Nanobody designs against the heavy metal resistance protein CzcR

The target is CzcR from Hyphomicrobiales, possibly a single domain of it: MLRDENERLRARIDELEHALFRDVSLPIEWRLTVQEARVFGVLVTRSLATRTAILAALYDDLGRDQAEAKIADVFVCKIRKKLKPFGIEIHTRWGEGWYLDEDQRESLRQMLWRPQT

The starting nanobody, numbered sequentially along its chain: QVQLVESGGGLVQPGGSLRLSCAASGFTFGAYSMNWVRQPPGKGLEWVSGIQPFINKKTYADSVEGRFTIIRDNDKKMVYLQMTSLKTEDTAVYYCAREKLRRRRRRRRRLIVEGQGTQVTVSS

Modelled complex:
């Protein structure tokens, strides 16, 4: 009961944070395209960015074809290359998805959502 | 284990130049703001310069702005301080420090001095 409610609440928080992330301005120096920025938003707002979550972010809402799972890998590869010079490393969790180091994820969240102003 | 190892200090004449280096290990280097602080003889620690992660925004104390440049190399996990137009008042032990990640929204930034420092002496 409490465990199930906690899981539901965490999922709801992730959805809200990802939606709010769409309004966050990313540094122009990163040169991310709009779609790359959406994928990056999944990496920042979730502890693990699954292929399903990334595909959902790329194709807006409805029923994207699961046969396009490799497109998530392509976008993560592009983002990885663009962000490496800025010290941002994207890690792979075999069979599950991608993630940022937790200290890095927290630091990015603090920087991007300007915590005091 | 977190390590910050400073080097590149020495004896220089006023108007001279030095480049300090800081080698970092044992933590996610790219996640942290990195800073230089110094301790002049007989005095407390004084913040000199800082550089933010991810966008590399640089900041300087008024006393060194225009003379010192902070540089970050994420691939090598190095921070540098390029010092020019050195003055006798720049004499100090210089430390590299990382900024502690904020755990609470209201808490101030905290610098962690973890190395032994490198001595810079500016004298005729």

All structures and outcomes described here are computed predictions, and none comes from an experiment.

Design 1. T28→L/A31→T/Y32→N alters CDR1, where T28 hydrogen-bonds to target D101 and Y32 to target D103. A31 lies against target D103 and Q104, with a backbone hydrogen bond to S107. The modelled interface deteriorates sharply, and the starting nanobody remains the parent sequence. The variant cannot be placed reliably. Leucine cannot replace the threonine hydroxyl, and a branched residue may crowd position 31, but the effects are not separable.

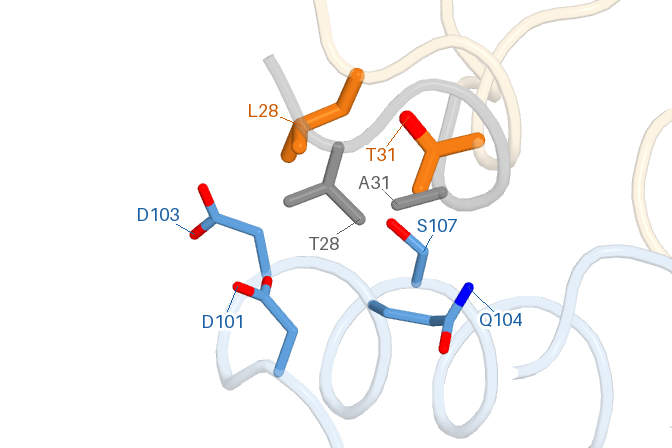
A31→T and T28→L, with old side chains in gray, new ones in orange, and target D101, D103, Q104 and S107 in blue. Only one of the repeated predictions is pictured each time, with dashes for its possible hydrogen bonds; only those that persist from model to model count as bonds in the text.

Design 2. F54→L/L101→R changes CDR2 and CDR3. F54 sits among target I88, Q104, S107, L108 and M111 and has a backbone hydrogen bond to W30, while L101 rests on target D103. The pair is predicted to impair binding severely and is dropped. No dependable binding mode emerges. Leucine may underfill the largely hydrophobic pocket around the ring, although the arginine could also contribute.

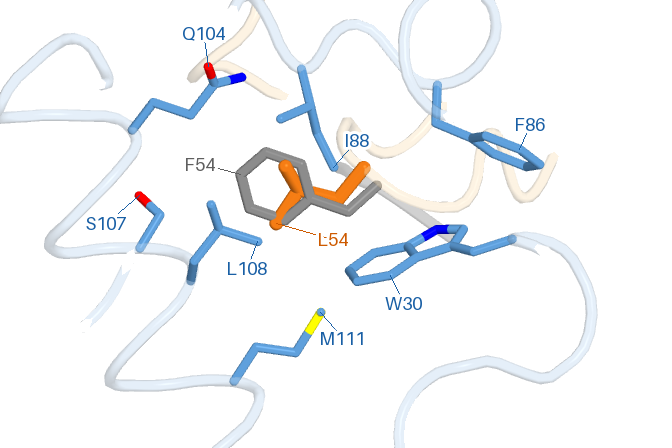
F54→L among target W30, F86, I88, L108 and M111.

Design 3. G30→T/I55→V replaces a CDR1 glycine that grazes target G87 and Q104, and a CDR2 isoleucine lying on target P27 and M111. This is expected to enhance affinity, and both replacements enter the parent sequence. T30 hydrogen-bonds to target Q104, and V55 adds target W30 to the isoleucine's partners, while binder N74 loses contact with target G87. Either the new bond or the fit of valine could account for the gain.

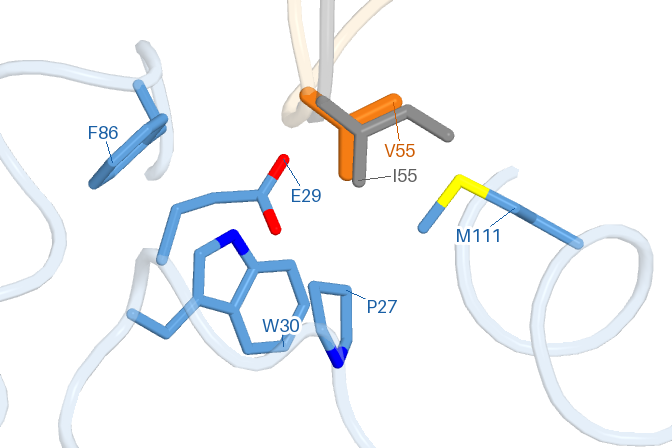
I55→V beside target P27, E29, W30 and M111.

Design 4. T30→G/P53→N/V55→I removes the threonine bonded to target Q104, a CDR2 proline that brushes target S107 and M111, and the valine on target P27, W30 and M111. The design is inferior by the score, so the parent sequence stands. G30 and N53 make only marginal contact, and I55 keeps just P27. Binder N74 regains target G87, which apparently does not make up for the lost bond and packing.

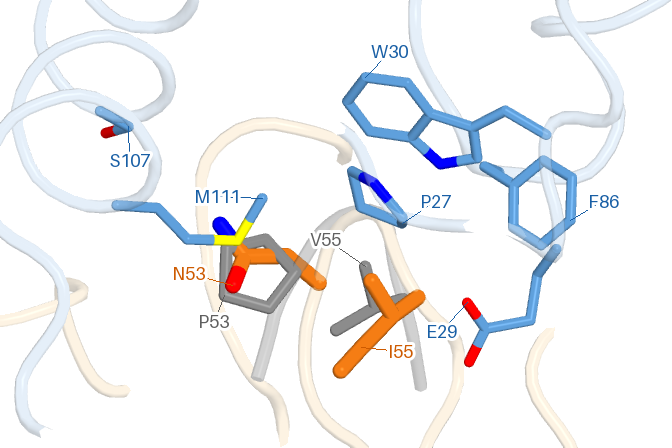
V55→I and P53→N near target P27, W30, S107 and M111.

Design 5. T28→K/T30→S/R102→L replaces the threonines bonded to target D101 and Q104, along with a CDR3 arginine that has a backbone hydrogen bond to target Q110 and lies near the like-charged target R114. The combination is predicted to be neutral and is not carried forward. K28 forms a salt bridge with target E89 and lies along D101, D103 and Q104. S30 and L102 preserve their predecessors' bonds, and binder N56 gains a backbone hydrogen bond to target E29. These additions may simply offset the lost bond to target D101.

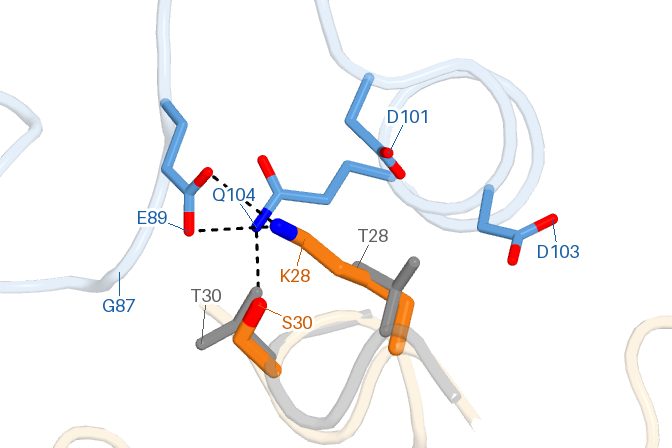
T28→K and T30→S with target E89, D101, D103 and Q104.

Design 6. A31→L/F54→S enlarges the residue against target D103 and Q104 and shrinks the one seated among target I88, L108 and M111. The pair is predicted to be strongly deleterious, leaving the parent sequence unchanged. The nanobody's position becomes uncertain. A small polar serine probably leaves the hydrophobic pocket empty, and leucine may be too bulky at position 31.

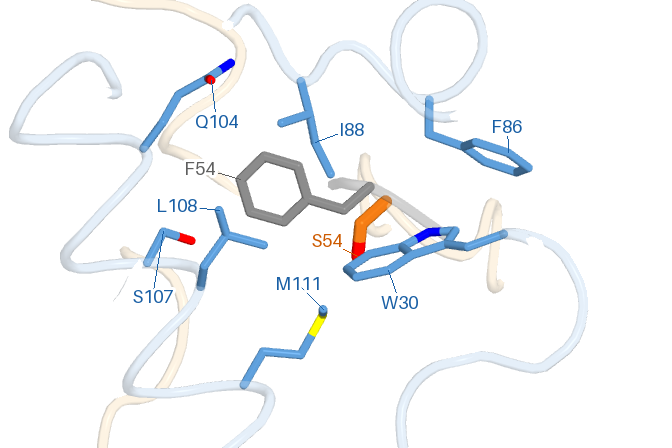
F54→S, laid onto the parent's pose, among target W30, I88, L108 and M111.

Design 7. A31→Q/P53→H/R103→N involves all three loops. A31 fits against target D103 and Q104, whereas P53 only skims target S107 and M111, and binder R103 skims target Q110. Together the replacements are expected to reduce affinity greatly, and none is kept. Without a reliable complex the cause is uncertain, but larger side chains at 31 and 53 may hold the loops away from the target helix.

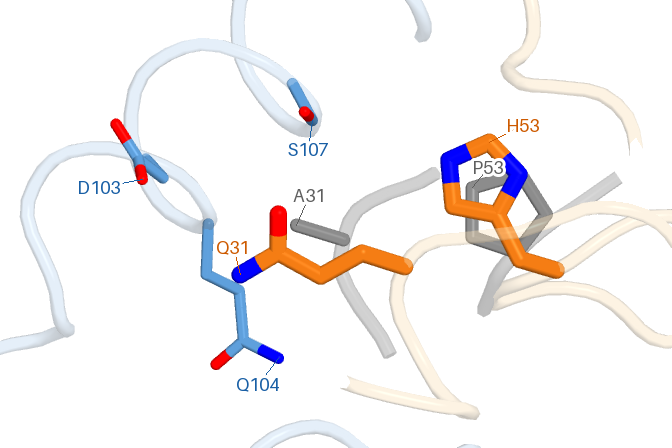
A31→Q and P53→H facing target D103, Q104 and S107.

Design 8. T30→D/R102→G/R103→Q replaces the threonine bonded to target Q104 and two arginines beside target Q110, the first bonded through the backbone and the second in faint contact. By the score the design is far inferior, and it is discarded. It yields no trustworthy placement. Aspartate may be unfavorable near acidic target E89 and D101, and glycine may loosen CDR3.

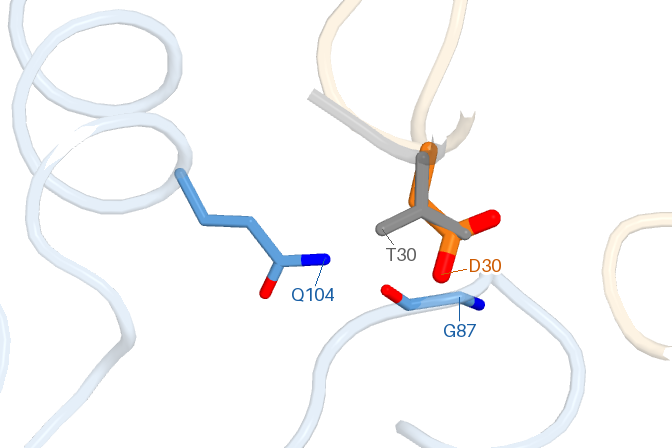
T30→D next to target G87 and Q104.

Design 9. T28→S/T30→N/K58→T exchanges the threonines bonded to target D101 and Q104, plus a lysine at the end of CDR2 with no persistent target contact. The modelled interface improves, and this becomes the parent sequence. S28 retains the bond to D101 and now rests on target D103. N30 lies against target G87 and hydrogen-bonds to its backbone, in place of the Q104 bond. The amide's longer reach plausibly suits this target loop, though no replacement is tested alone.

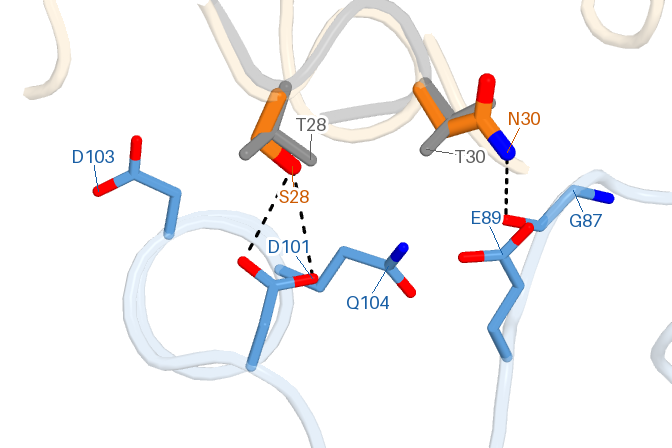
T28→S and T30→N with target G87, D101, D103 and Q104.

Design 10. A31→L/R103→N changes the alanine that meets target D103, Q104 and S107, and the arginine that grazes target Q110. It is predicted to impair binding heavily and is set aside. L31 still touches target D103 and Q104, but the backbone bond to S107 disappears. Binder S28 loses its contacts with target D101 and D103, Y32 loses its bond to target D103, and binder N103 makes no lasting contact. The pattern suggests that leucine pries CDR1 off the surface.

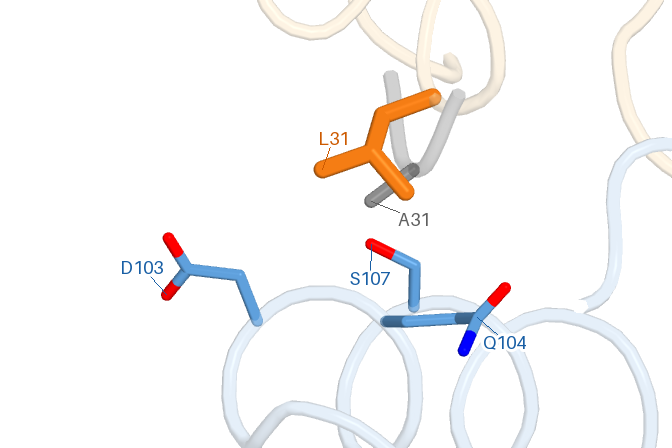
A31→L against target D103, Q104 and S107.

Design 11. S28→T/V55→I adds a carbon both to the serine engaging target D101 and D103 and to the valine on target P27 and M111. The change is predicted to be deleterious, and the parent sequence is retained. T28 keeps the D101 bond but packs against D101 instead of D103, while I55 adds target W30. The contacts do not readily explain the decline.

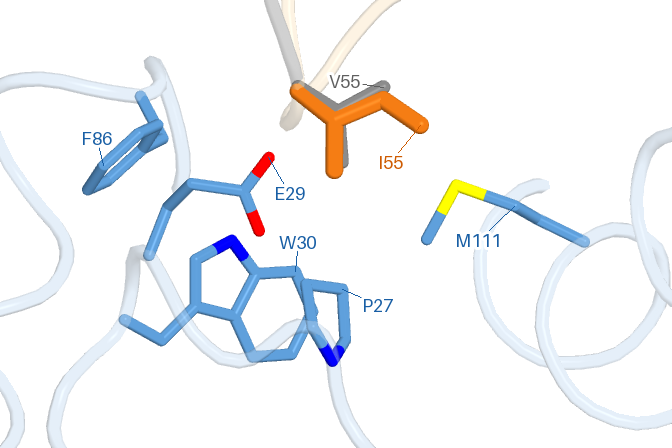
V55→I beside target P27, E29, W30 and M111.

Design 12. S28→T/F54→G alters the serine bonded to target D101 and removes the ring held among target I88, L108 and M111. The modelled interface deteriorates drastically, so neither replacement is adopted. No convincing complex forms. Because T28 is compatible with a defined interface in earlier designs, the emptied pocket is the likelier cause.

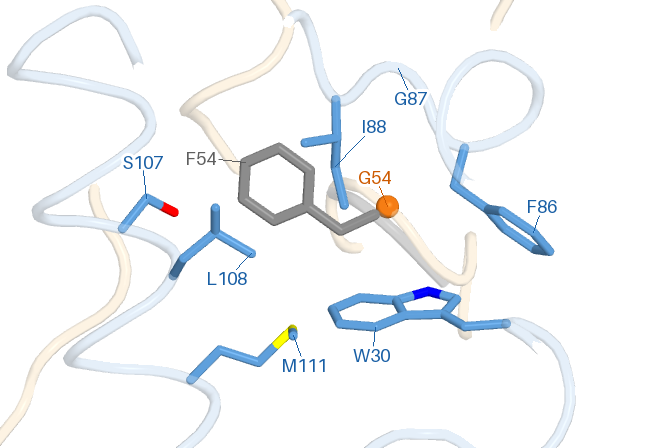
F54→G, laid onto the parent's pose, among target W30, I88, L108 and M111.

Design 13. N30→H/V55→K replaces the asparagine bonded to the backbone of target G87 and the valine on target P27 and M111. This is expected to reduce affinity steeply, and the parent sequence stays. The binding geometry is unresolved. A charged lysine probably suits the nonpolar patch poorly, and histidine may not reproduce the amide's bond.

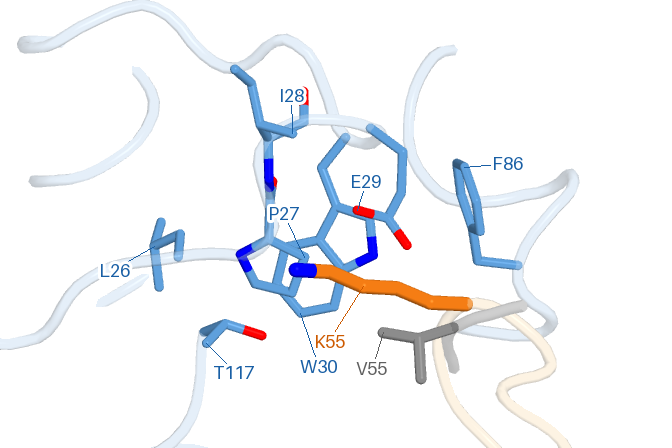
V55→K, laid onto the parent's pose, near target P27, E29, W30 and F86.

Design 14. P53→A/K100→E/I112→L changes the proline that brushes target S107 and M111, and two CDR3 residues without stable target contacts. The set is predicted to improve binding and joins the parent sequence. A53 only grazes M111, and E100 and L112 stay out of steady contact, but binder L101 shifts from target D103 to E106. The benefit may be indirect, through loop shape or a lower positive charge on the arginine-rich CDR3.

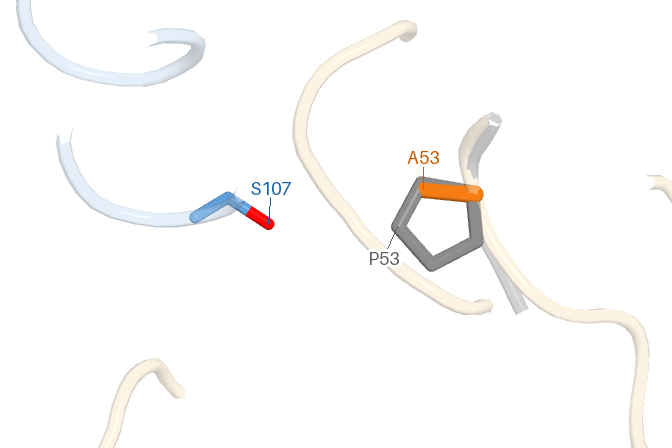
P53→A next to target S107.

Design 15. N30→G/A53→P/K57→E replaces the asparagine on target G87, the alanine that skims target M111, and a CDR2 lysine with no consistent target partner. The result is inferior by the score and is not kept. G30 forfeits the bond to G87, P53 makes only light contact, and binder V55 loses target M111, although binder N74 returns to G87. As in design 4, the missing hydrogen bond at position 30 is a plausible contributor.

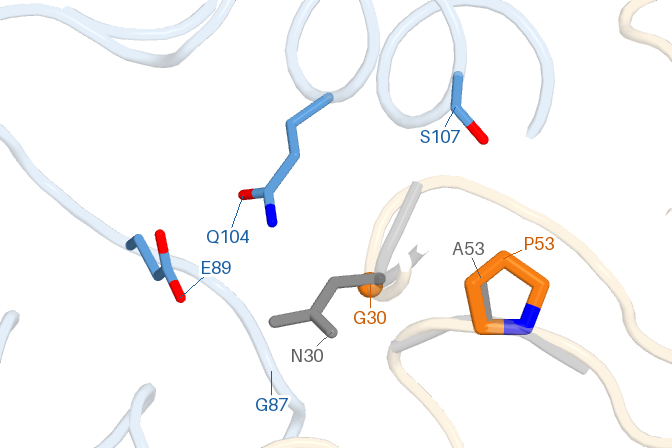
N30→G and A53→P with target G87, E89, Q104 and S107.

The best design overall is design 14, which is far superior to the start by the score and has a confidently predicted interface. It carries T28→S/G30→N/P53→A/I55→V/K58→T/K100→E/I112→L.

Its sequence: QVQLVESGGGLVQPGGSLRLSCAASGFSFNAYSMNWVRQPPGKGLEWVSGIQAFVNKTTYADSVEGRFTIIRDNDKKMVYLQMTSLKTEDTAVYYCAREELRRRRRRRRRLLVEGQGTQVTVSS

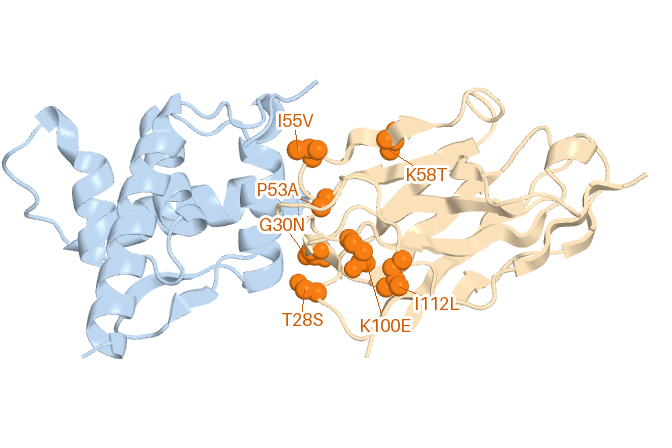
The final complex, with the target in pale blue, the nanobody in pale orange, and side chains that differ from the start as orange spheres.

The predictions favor a hydrophobic anchor in CDR2. Binder F54 fills the pocket lined by target I88, L108 and M111, and a compact nonpolar V55 covers target P27, E29 and M111. In CDR1 they favor a close, mostly polar fit: a small hydroxyl side chain at 28 for target D101, a neutral hydrogen-bonding residue such as asparagine at 30 for the backbone of target G87, alanine at 31 against the target helix, and tyrosine at 32 for target D103. CDR3 adds L101 on target E106 and S107, and a backbone bond from position 102 to target Q110 that both arginine and leucine support.

The predictions disfavor shrinking F54 or enlarging A31, since every design that does either falls far behind. The same holds for replacing binder R103, despite its faint contact, though other suspect changes always accompany it. Glycine, aspartate or histidine at 30 and lysine or isoleucine at 55 also appear only in weaker designs. Because all replacements come in groups, these preferences are inferences, firmest where the same pattern recurs with different partners.